Designing a nanobody against a Streptomyces SMI1/KNR4 family protein

A surface that mixes exposed hydrocarbon with acidic groups poses a chemical problem: a binder must cover the nonpolar side chains without stranding the neighbouring carboxylates away from water. The site considered here, on an SMI1/KNR4 family protein from Streptomyces, is such a surface, built from helices, strands and loops. All structures and binding effects described below come from computation, and none has been measured.

The target sequence is MTFPGDFRELSDAYGAITINEHLYLLHPSGNSEGSLGEKIEGDIALWKDLDEEDLPTVGTAPGELLPISGAITGESVFLHVPVSSSERWRVGVYQSDCAEYVEYDMTFTDWLLAYLRGEDVTVCRDMRPALPFYTRR

The starting nanobody (VHH) is QVQLVESGGGLVQAGGSLRLSCAASGSISSFHVIGWYRQAPGKQRELVAAILNNINTLYADSVKGRFTLSRDNAKNTVYLQMNSLKPEDTAVYYCNVILGRSYWGQGTQVTVSS

A model of the two together, with the target as the first chain:
């Protein structure tokens, strides 16, 4: 299974973490019997069983969505596998509660920085909680 | 498909305790998020407690020290132990699991009388 270098470096350095008490990265919980690849393949199988109409195909092949993160508010975060070597990895965000999927032409690191700055890089703003949802805005 | 069945709600006096249960039709060991939300009439739904990525448990500030979230993977059941209940805890409590999709139970009413 292939990943962009920026995501691999973050996953290797931090493992299974929760960011801003909201966003989590997929990772084996440190139970060491699984690998990152095995965890992601399990999630791919789950998404295929769900058969979501509003979501492009989840998987590892070119043009498919690779699950790598999510949020407690129900967002799922994917890396869109490039169709060709001339295209870059993109970030996709899906929220099943509002059946909406949006892609961002960003690397994972750039997307994560936008998220931390409070930029609008998640979907389904109608599901945002009343203040404070996080310990901050 | 995941089905969630809540139980354990009811009427209790302030200072009392209740234990909510949420039974899932599938394995809960693979869920990304397992937790409880609540909604009082006229208010937005708010997070009460959640287990994230099987490594962190988060609690709303208003329930820290009074509520305890736990799970029994063998029974595919999540529990919310609610102690020292206050009238402000009155709400419908919803079990929520995220396994790709977000799944919600139908809710169980908790009423805390003064």
């Amino acid at each position: 299974m292939t990943f962009p270098g920026d995501f691999r470096e973050l996953s290797d350095a931090y493992g299974a973490i929760t960011i801003n008490e909201h966003l989590y990265l997929l990772h084996p919980s440190g139970n060491s019997e699984g690998s990152l690849g095995e965890k992601i393949e399990g999630d791919i199988a789950l998404w295929k069983d769900l058969d979501e109409e509003d979501l492009p195909t989840v998987g590892t092949a070119p043009g498919e969505l690779l699950p790598i993160s999510g949020a407690i508010t129900g967002e799922s975060v994917f890396l869109h596998v490039p169709v060709s070597s001339s295209e870059r990895w993109r970030v996709g965000v899906y929220q099943s509660d509002c059946a909406e999927y949006v892609e961002y032409d960003m690397t994972f690191t750039d997307w994560l920085l936008a998220y931390l700055r409070g930029e609008d890089v998640t979907v389904c703003r109608d599901m945002r909680p009343a203040l404070p949802f996080y310990t901050r805005r | 498909q995941v089905q969630l069945v809540e139980s354990g709600g009811g009427l209790v006096q302030a200072g009392g305790s209740l234990r909510l249960s949420c039974a899932a039709s599938g394995s809960i060991s693979s869920f990304h998020v397992i937790g409880w939300y609540r909604q009082a009439p006229g208010k937005q739904r708010e997070l009460v407690a959640a287990i994230l990525n099987n490594i962190n448990t988060l609690y709303a500030d208003s329930v820290k020290g009074r509520f305890t979230l736990s799970r029994d993977n063998a029974k595919n059941t999540v529990y919310l132990q609610m102690n020292s209940l206050k009238p402000e805890d009155t709400a419908v409590y919803y079990c929520n699991v995220i396994l790709g999709r977000s799944y919600w139970g139908q809710g169980t009413q908790v009423t805390v009388s003064s």

Residues are numbered sequentially along each chain, not by an antibody convention. Initially, the binder's CDR1 places His32 and Val33 against target Tyr24, CDR2 lies along target residues including Thr18 and Leu25, and CDR3 reaches target Leu46, Leu50, Glu52 and Ser96. Target Ile72 is met by side chains from all three loops, and its backbone hydrogen-bonds to framework Tyr37. Each mutant is made from the best design so far, the incumbent, and compared with it.

For this binder, Leu99Pro is predicted to be binding-neutral. In CDR3, Leu99 rests against target Leu46, and proline keeps that contact while adding target Trp47. The binder shifts, gaining a salt bridge from framework Arg45 to target Asp97 but losing the hydrogen bond from Asn56 to target Thr18. Gains and losses may cancel, and the starting design stays.

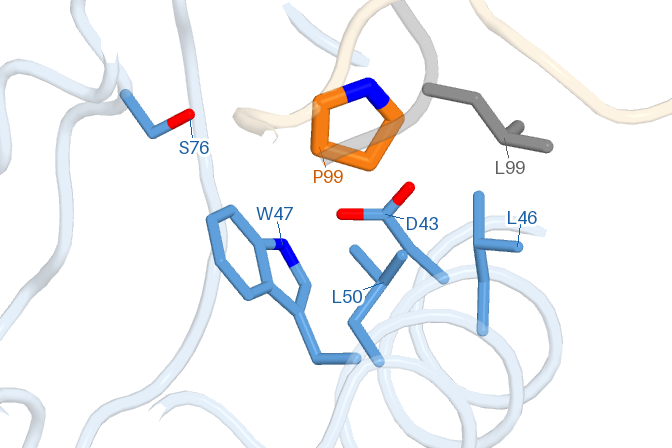
Leu99Pro near target Leu46 and Trp47, with the old side chain in gray, the new one in orange and target residues in blue. Only one of the repeated predictions is pictured each time, with dashes for its possible hydrogen bonds; only those that persist from model to model count as bonds in the text.

The His32Lys variant is expected to bind the target far worse. His32 lies against target Tyr24 and Leu26 and hydrogen-bonds to Asp43, whereas the mutant cannot be placed reliably. Lysine could in principle pair with the aspartate, but a flexible chain is presumably a poor substitute for a flat ring that offers both packing and a directed hydrogen bond.

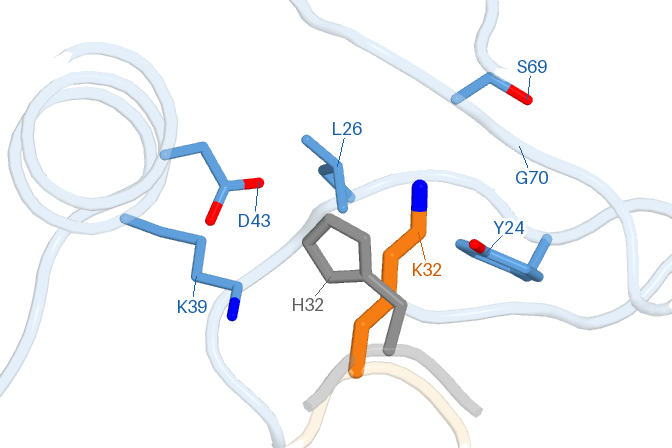
His32Lys laid onto the earlier pose, near target Tyr24, Leu26 and Asp43.

The computed effect of Tyr103Asp on binding is strongly negative. Tyr103, in CDR3, only grazes target Leu50, yet the mutant has no dependable binding geometry. So slight a contact does not explain the loss. The ring may support the loop, or a carboxylate may be unwelcome near an already acidic surface.

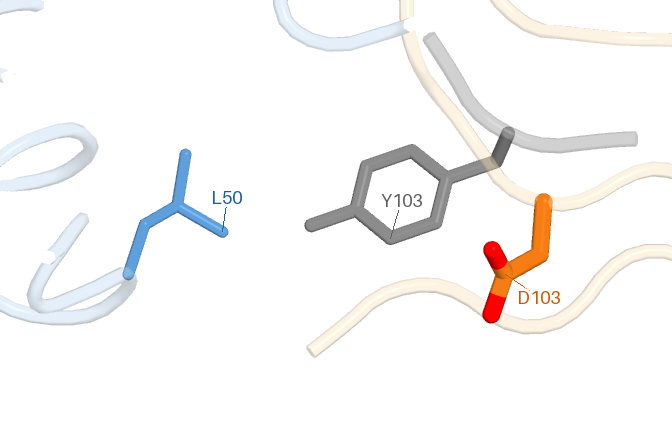
Tyr103Asp laid onto the earlier pose, near target Leu50.

Carrying Asn53His/Asn56Ser, the binder is predicted to bind worse than the incumbent. In CDR2, Asn53 touches target Tyr24 and hydrogen-bonds to the backbone of Leu25, while Asn56 hydrogen-bonds to target Thr18. The mutant's placement is uncertain. A bulkier ring and a shorter hydroxyl side chain could each disturb these distance-sensitive bonds, and their effects cannot be separated.

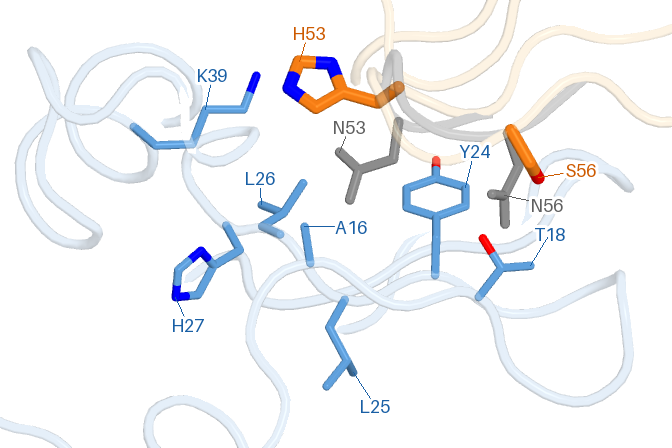
Asn53His/Asn56Ser laid onto the earlier pose, near target Thr18, Tyr24 and Leu25.

For this binder, Asn53His/Arg101Leu is predicted to hinder binding severely. Arg101, in CDR3, lies against target Leu50 and Ser96 and forms a salt bridge with Glu52, which leucine cannot do. Again no trustworthy complex emerges. Weakening two loops at once is a plausible cause, but this pair does not apportion the damage.

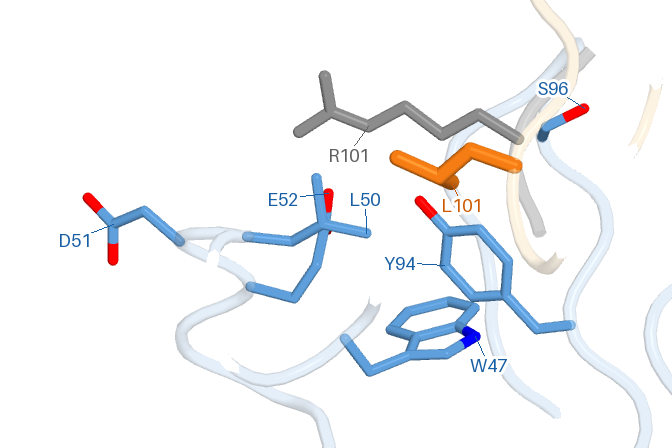
Arg101Leu near target Trp47, Leu50, Glu52 and Ser96.

The Ser30Thr/Asn56Glu variant is modelled as binding the target better. Ser30 in CDR1 brushes target Lys39, while threonine makes no persistent contact. Glu56 preserves the hydrogen bond to target Thr18, and its carboxylate may be a stronger acceptor than the amide it replaces. The contacts do not establish which edit helps, and both pass into the new incumbent.

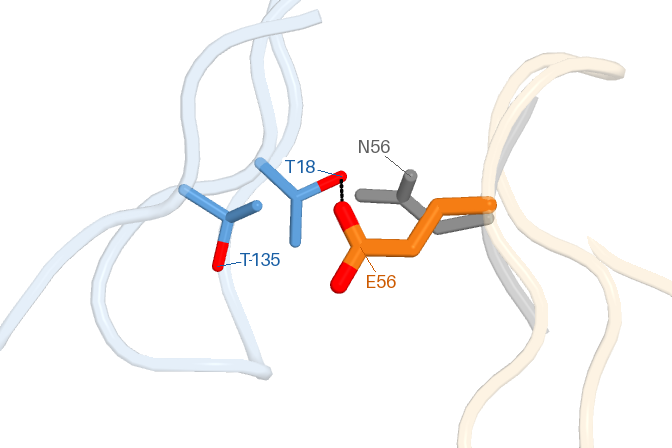
Asn56Glu near target Thr18 and Thr135.

The predicted effect of Leu52Lys/Arg101His on binding is strongly negative. Binder Leu52, in CDR2, covers target Ile72, and Arg101 pairs with target Glu52. The mutant adopts no credible pose. Lysine brings charge to a nonpolar contact, and histidine is shorter than arginine and mostly neutral, so either could be responsible.

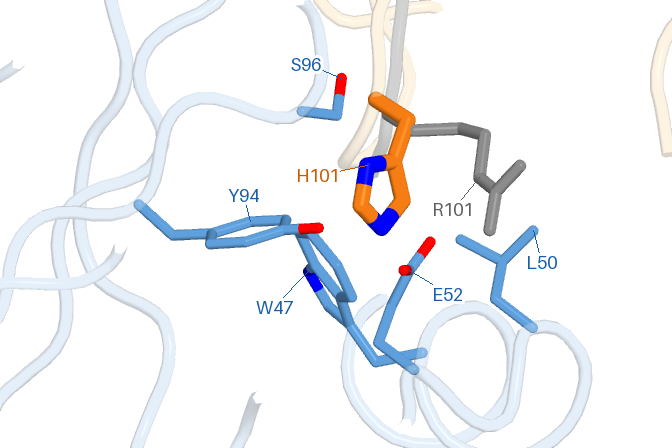
Arg101His laid onto the earlier pose, near target Trp47, Leu50 and Glu52.

Carrying Gly100Pro, the binder is expected to bind far better than the incumbent. Gly100, in CDR3, offers a backbone hydrogen bond to target Ser76. Proline gives this up and sets its ring against Leu46, Trp47 and Leu50 on a target helix. Binder Arg101 also reaches Trp47, and His32 gains a hydrogen bond to target Tyr24, although Asn53 loses its bond to target Leu25 and Leu99 leaves Leu46. The ring probably both covers the hydrophobic patch and stiffens the loop. This mutant becomes the incumbent.

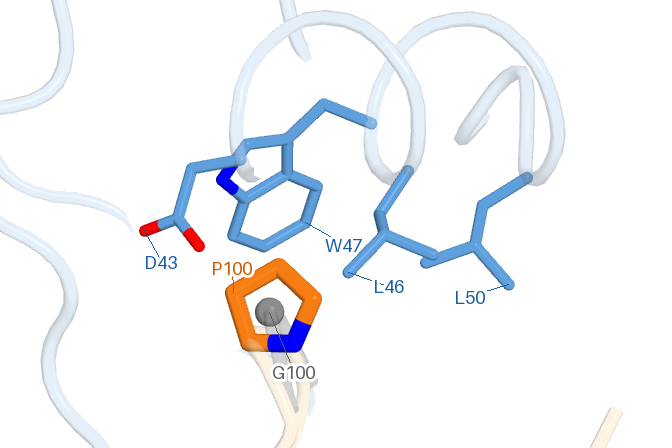
Gly100Pro near target Leu46, Trp47 and Leu50.

For this binder, Tyr103Phe is computed to be binding-neutral. Phenylalanine sits more fully against target Leu50 than tyrosine does, but Arg101 loses that residue, and the hydrogen bonds from His32 to target Tyr24 and from Ser102 to target Ser96 lapse. Together with the aspartate result, this suggests that the ring matters more than its hydroxyl. Tyr103 is retained.

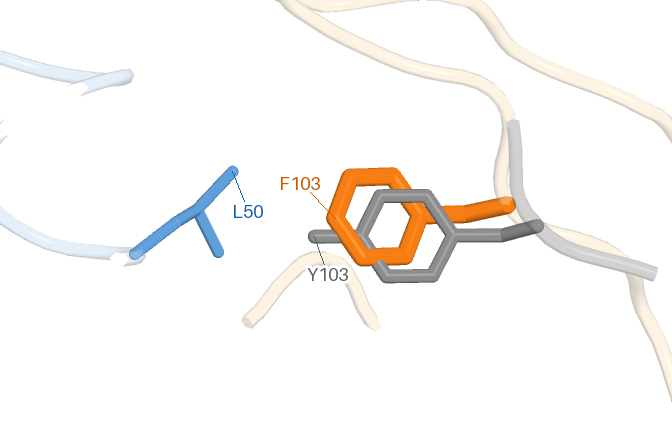
Tyr103Phe near target Leu50.

The Pro100Thr variant is predicted to bind the target far worse. Threonine still contacts target Leu46, Trp47 and Leu50 and even restores the backbone bond to Ser76, while His32 loses its bond to target Tyr24. These changes hardly account for so large a decline. Since glycine and threonine both fare much worse than proline, the backbone restraint of the ring may matter more than simply touching the patch.

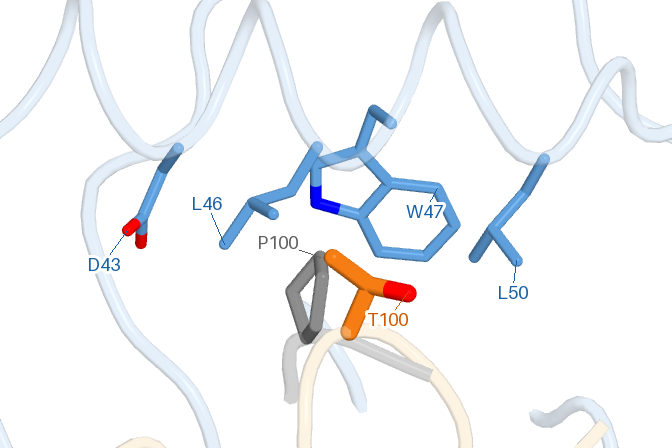
Pro100Thr near target Leu46, Trp47 and Leu50.

The modelled effect of Val33Ile on binding is negative. Val33 fits against target Tyr24 and Ile72, whereas isoleucine keeps only Ile72. The binder moves, and His32 no longer lies against target Tyr24 and Leu26. New contacts, including Ile55 with target Tyr24, do not appear to compensate. One extra carbon seems to be more than this space accommodates.

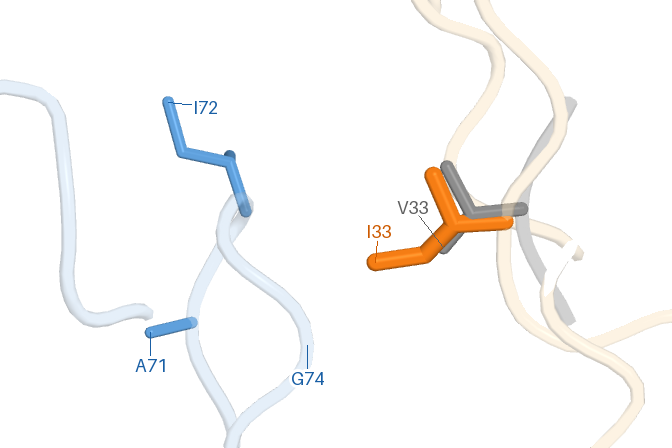
Val33Ile near target Ala71, Ile72 and Gly74, with the old binder laid onto the new pose.

Carrying Ile98Met/Ser102Leu, the binder is predicted to bind far worse than the incumbent. In CDR3, Ile98 presses against target Ile72, and Ser102 hydrogen-bonds to target Ser96 through its backbone and also to Asp97. Both replacements make only glancing contact, and in the shifted complex Arg101 leaves target Trp47 and Ser96. Loss of branched packing and loss of polar bonding are both reasonable explanations, and neither is isolated.

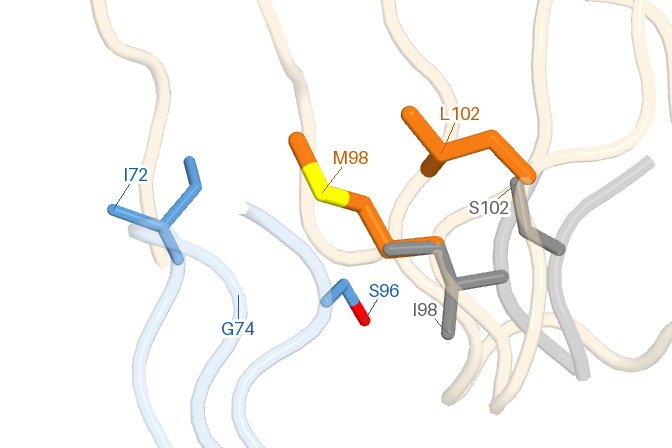
Ile98Met/Ser102Leu near target Ile72, Gly74 and Ser96, with the old binder laid onto the new pose.

For this binder, Leu99Ile is expected to be binding-neutral. Leu99 has no lasting target contact in the incumbent, and isoleucine just reaches target Leu46. As with the earlier proline, the position appears tolerant, perhaps because it contributes little. Leucine stays.

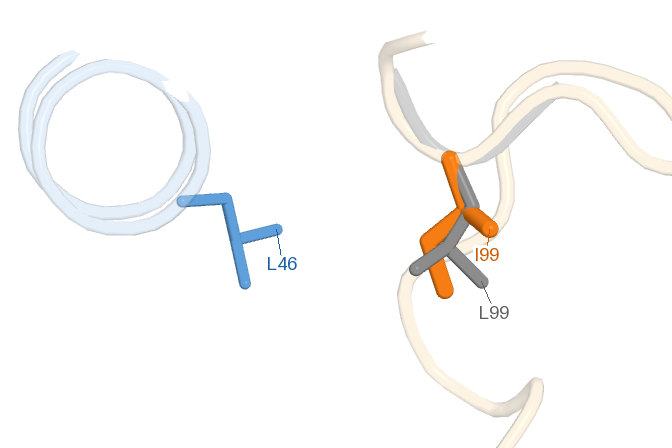
Leu99Ile near target Leu46.

The Glu56Leu/Arg101Gly variant is computed to bind the target far worse, and its placement is unreliable. Glu56 sits near the like charge of target Glu21, a repulsion that leucine would remove. Glycine, however, discards Arg101's salt bridge to target Glu52 and its packing with Trp47, Leu50 and Ser96. That loss could outweigh any relief, though Glu56Leu may itself be harmful.

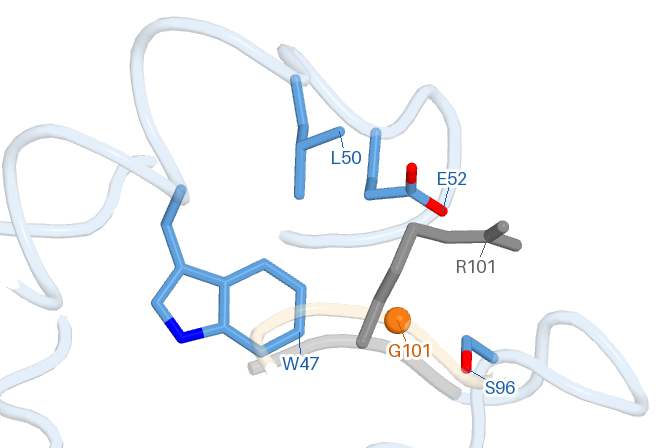
Arg101Gly laid onto the earlier pose, near target Trp47, Leu50, Glu52 and Ser96.

The predicted effect of Leu52Ile on binding is positive. Both isomers contact target Thr18, Tyr24 and Ile72, but the binder settles differently. Asn53 regains the backbone of target Leu25 and meets His27, and the backbone of Thr30 hydrogen-bonds to target Lys39. The bond from His32 to target Tyr24 is lost, as is Arg101's packing with target Glu52, although their salt bridge persists. Branching nearer the backbone may seat CDR2 better, and Ile52 joins the incumbent.

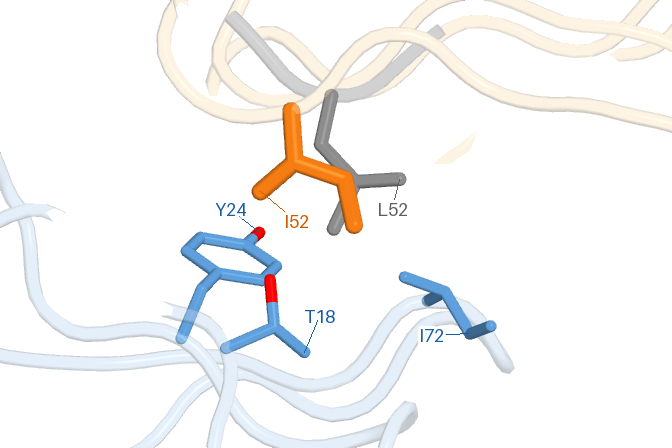
Leu52Ile near target Thr18, Tyr24 and Ile72.

Carrying Arg101Leu, the binder is modelled as binding worse than the incumbent. Leucine maintains contact with target Trp47 and Leu50 and touches Glu52, but it forfeits the salt bridge and the contact with Ser96. Thr30 also loses target Lys39, while His32 recovers its bond to target Tyr24. With this position now changed alone, the inference is that arginine's charged tip adds something that hydrocarbon cannot, consistent with the paired mutants that replace it.

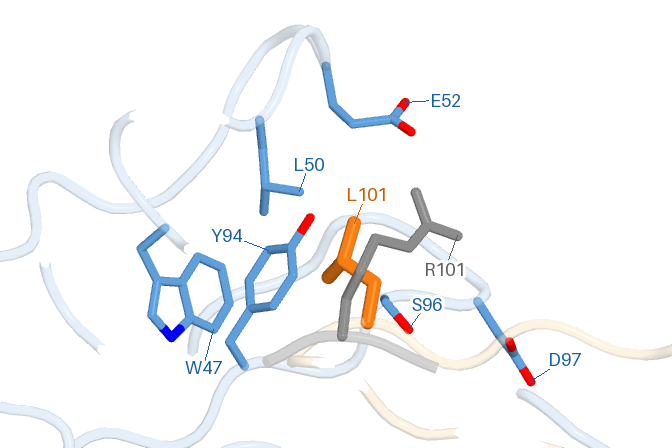
Arg101Leu near target Trp47, Leu50, Glu52 and Ser96.

For this binder, Val33Ala is predicted to hinder binding severely. Alanine holds neither target Tyr24 nor Ile72, the binder shifts, and His32 again parts from target Tyr24 and Leu26. Since both a larger and a smaller side chain displace this neighbour, valine probably acts as a closely fitted spacer.

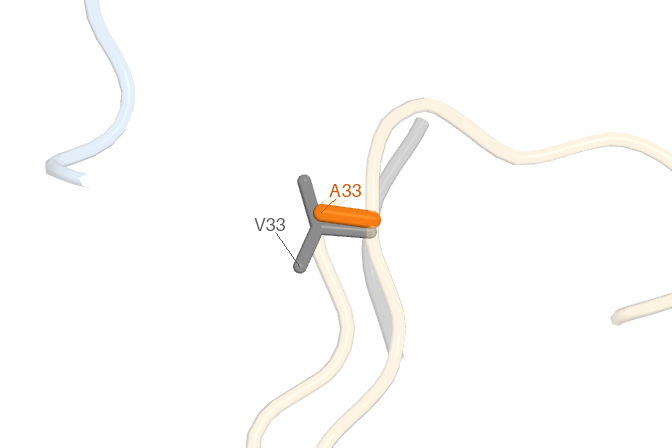
Val33Ala with the old binder laid onto the new pose and no target residue close enough to be drawn.

The best design overall is therefore Ser30Thr/Leu52Ile/Asn56Glu/Gly100Pro. Its interface is modelled with confidence, and it is predicted to bind far better than the starting nanobody.

Its sequence is QVQLVESGGGLVQAGGSLRLSCAASGSISTFHVIGWYRQAPGKQRELVAAIINNIETLYADSVKGRFTLSRDNAKNTVYLQMNSLKPEDTAVYYCNVILPRSYWGQGTQVTVSS

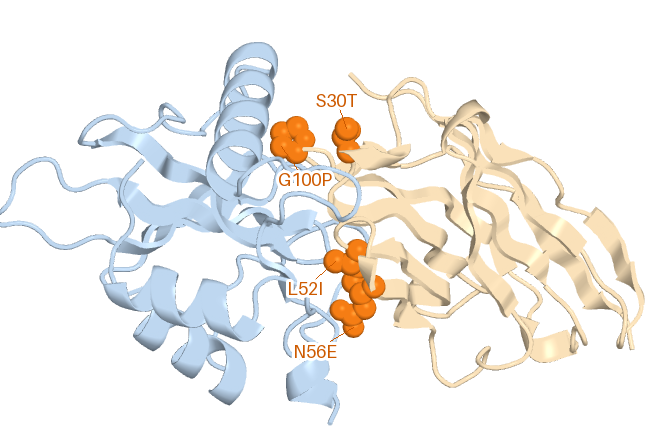
The final complex, with the target in pale blue, the binder in pale orange and side chains that differ from the start as orange spheres.

Against this target, the predictions favor closely fitted nonpolar side chains flanked by specific polar partners. The target's Leu46, Trp47 and Leu50 are best met by proline at binder position 100, followed by an arginine that spans the patch and pairs with Glu52. Around target Tyr24 and Ile72, the preference is for valine at 33 and isoleucine at 52, with histidine at 32 reaching target Asp43. Ile98, Ser102, Asn53 and the Thr30/Glu56 pair are worth keeping, although the evidence for them comes from combined edits. Position 99 accepts the nonpolar alternatives tried, and position 103 accepts either tyrosine or phenylalanine. The predictions argue against resizing Val33, replacing the ring of Pro100, removing the charge of Arg101, and placing lysine at 32 or aspartate at 103.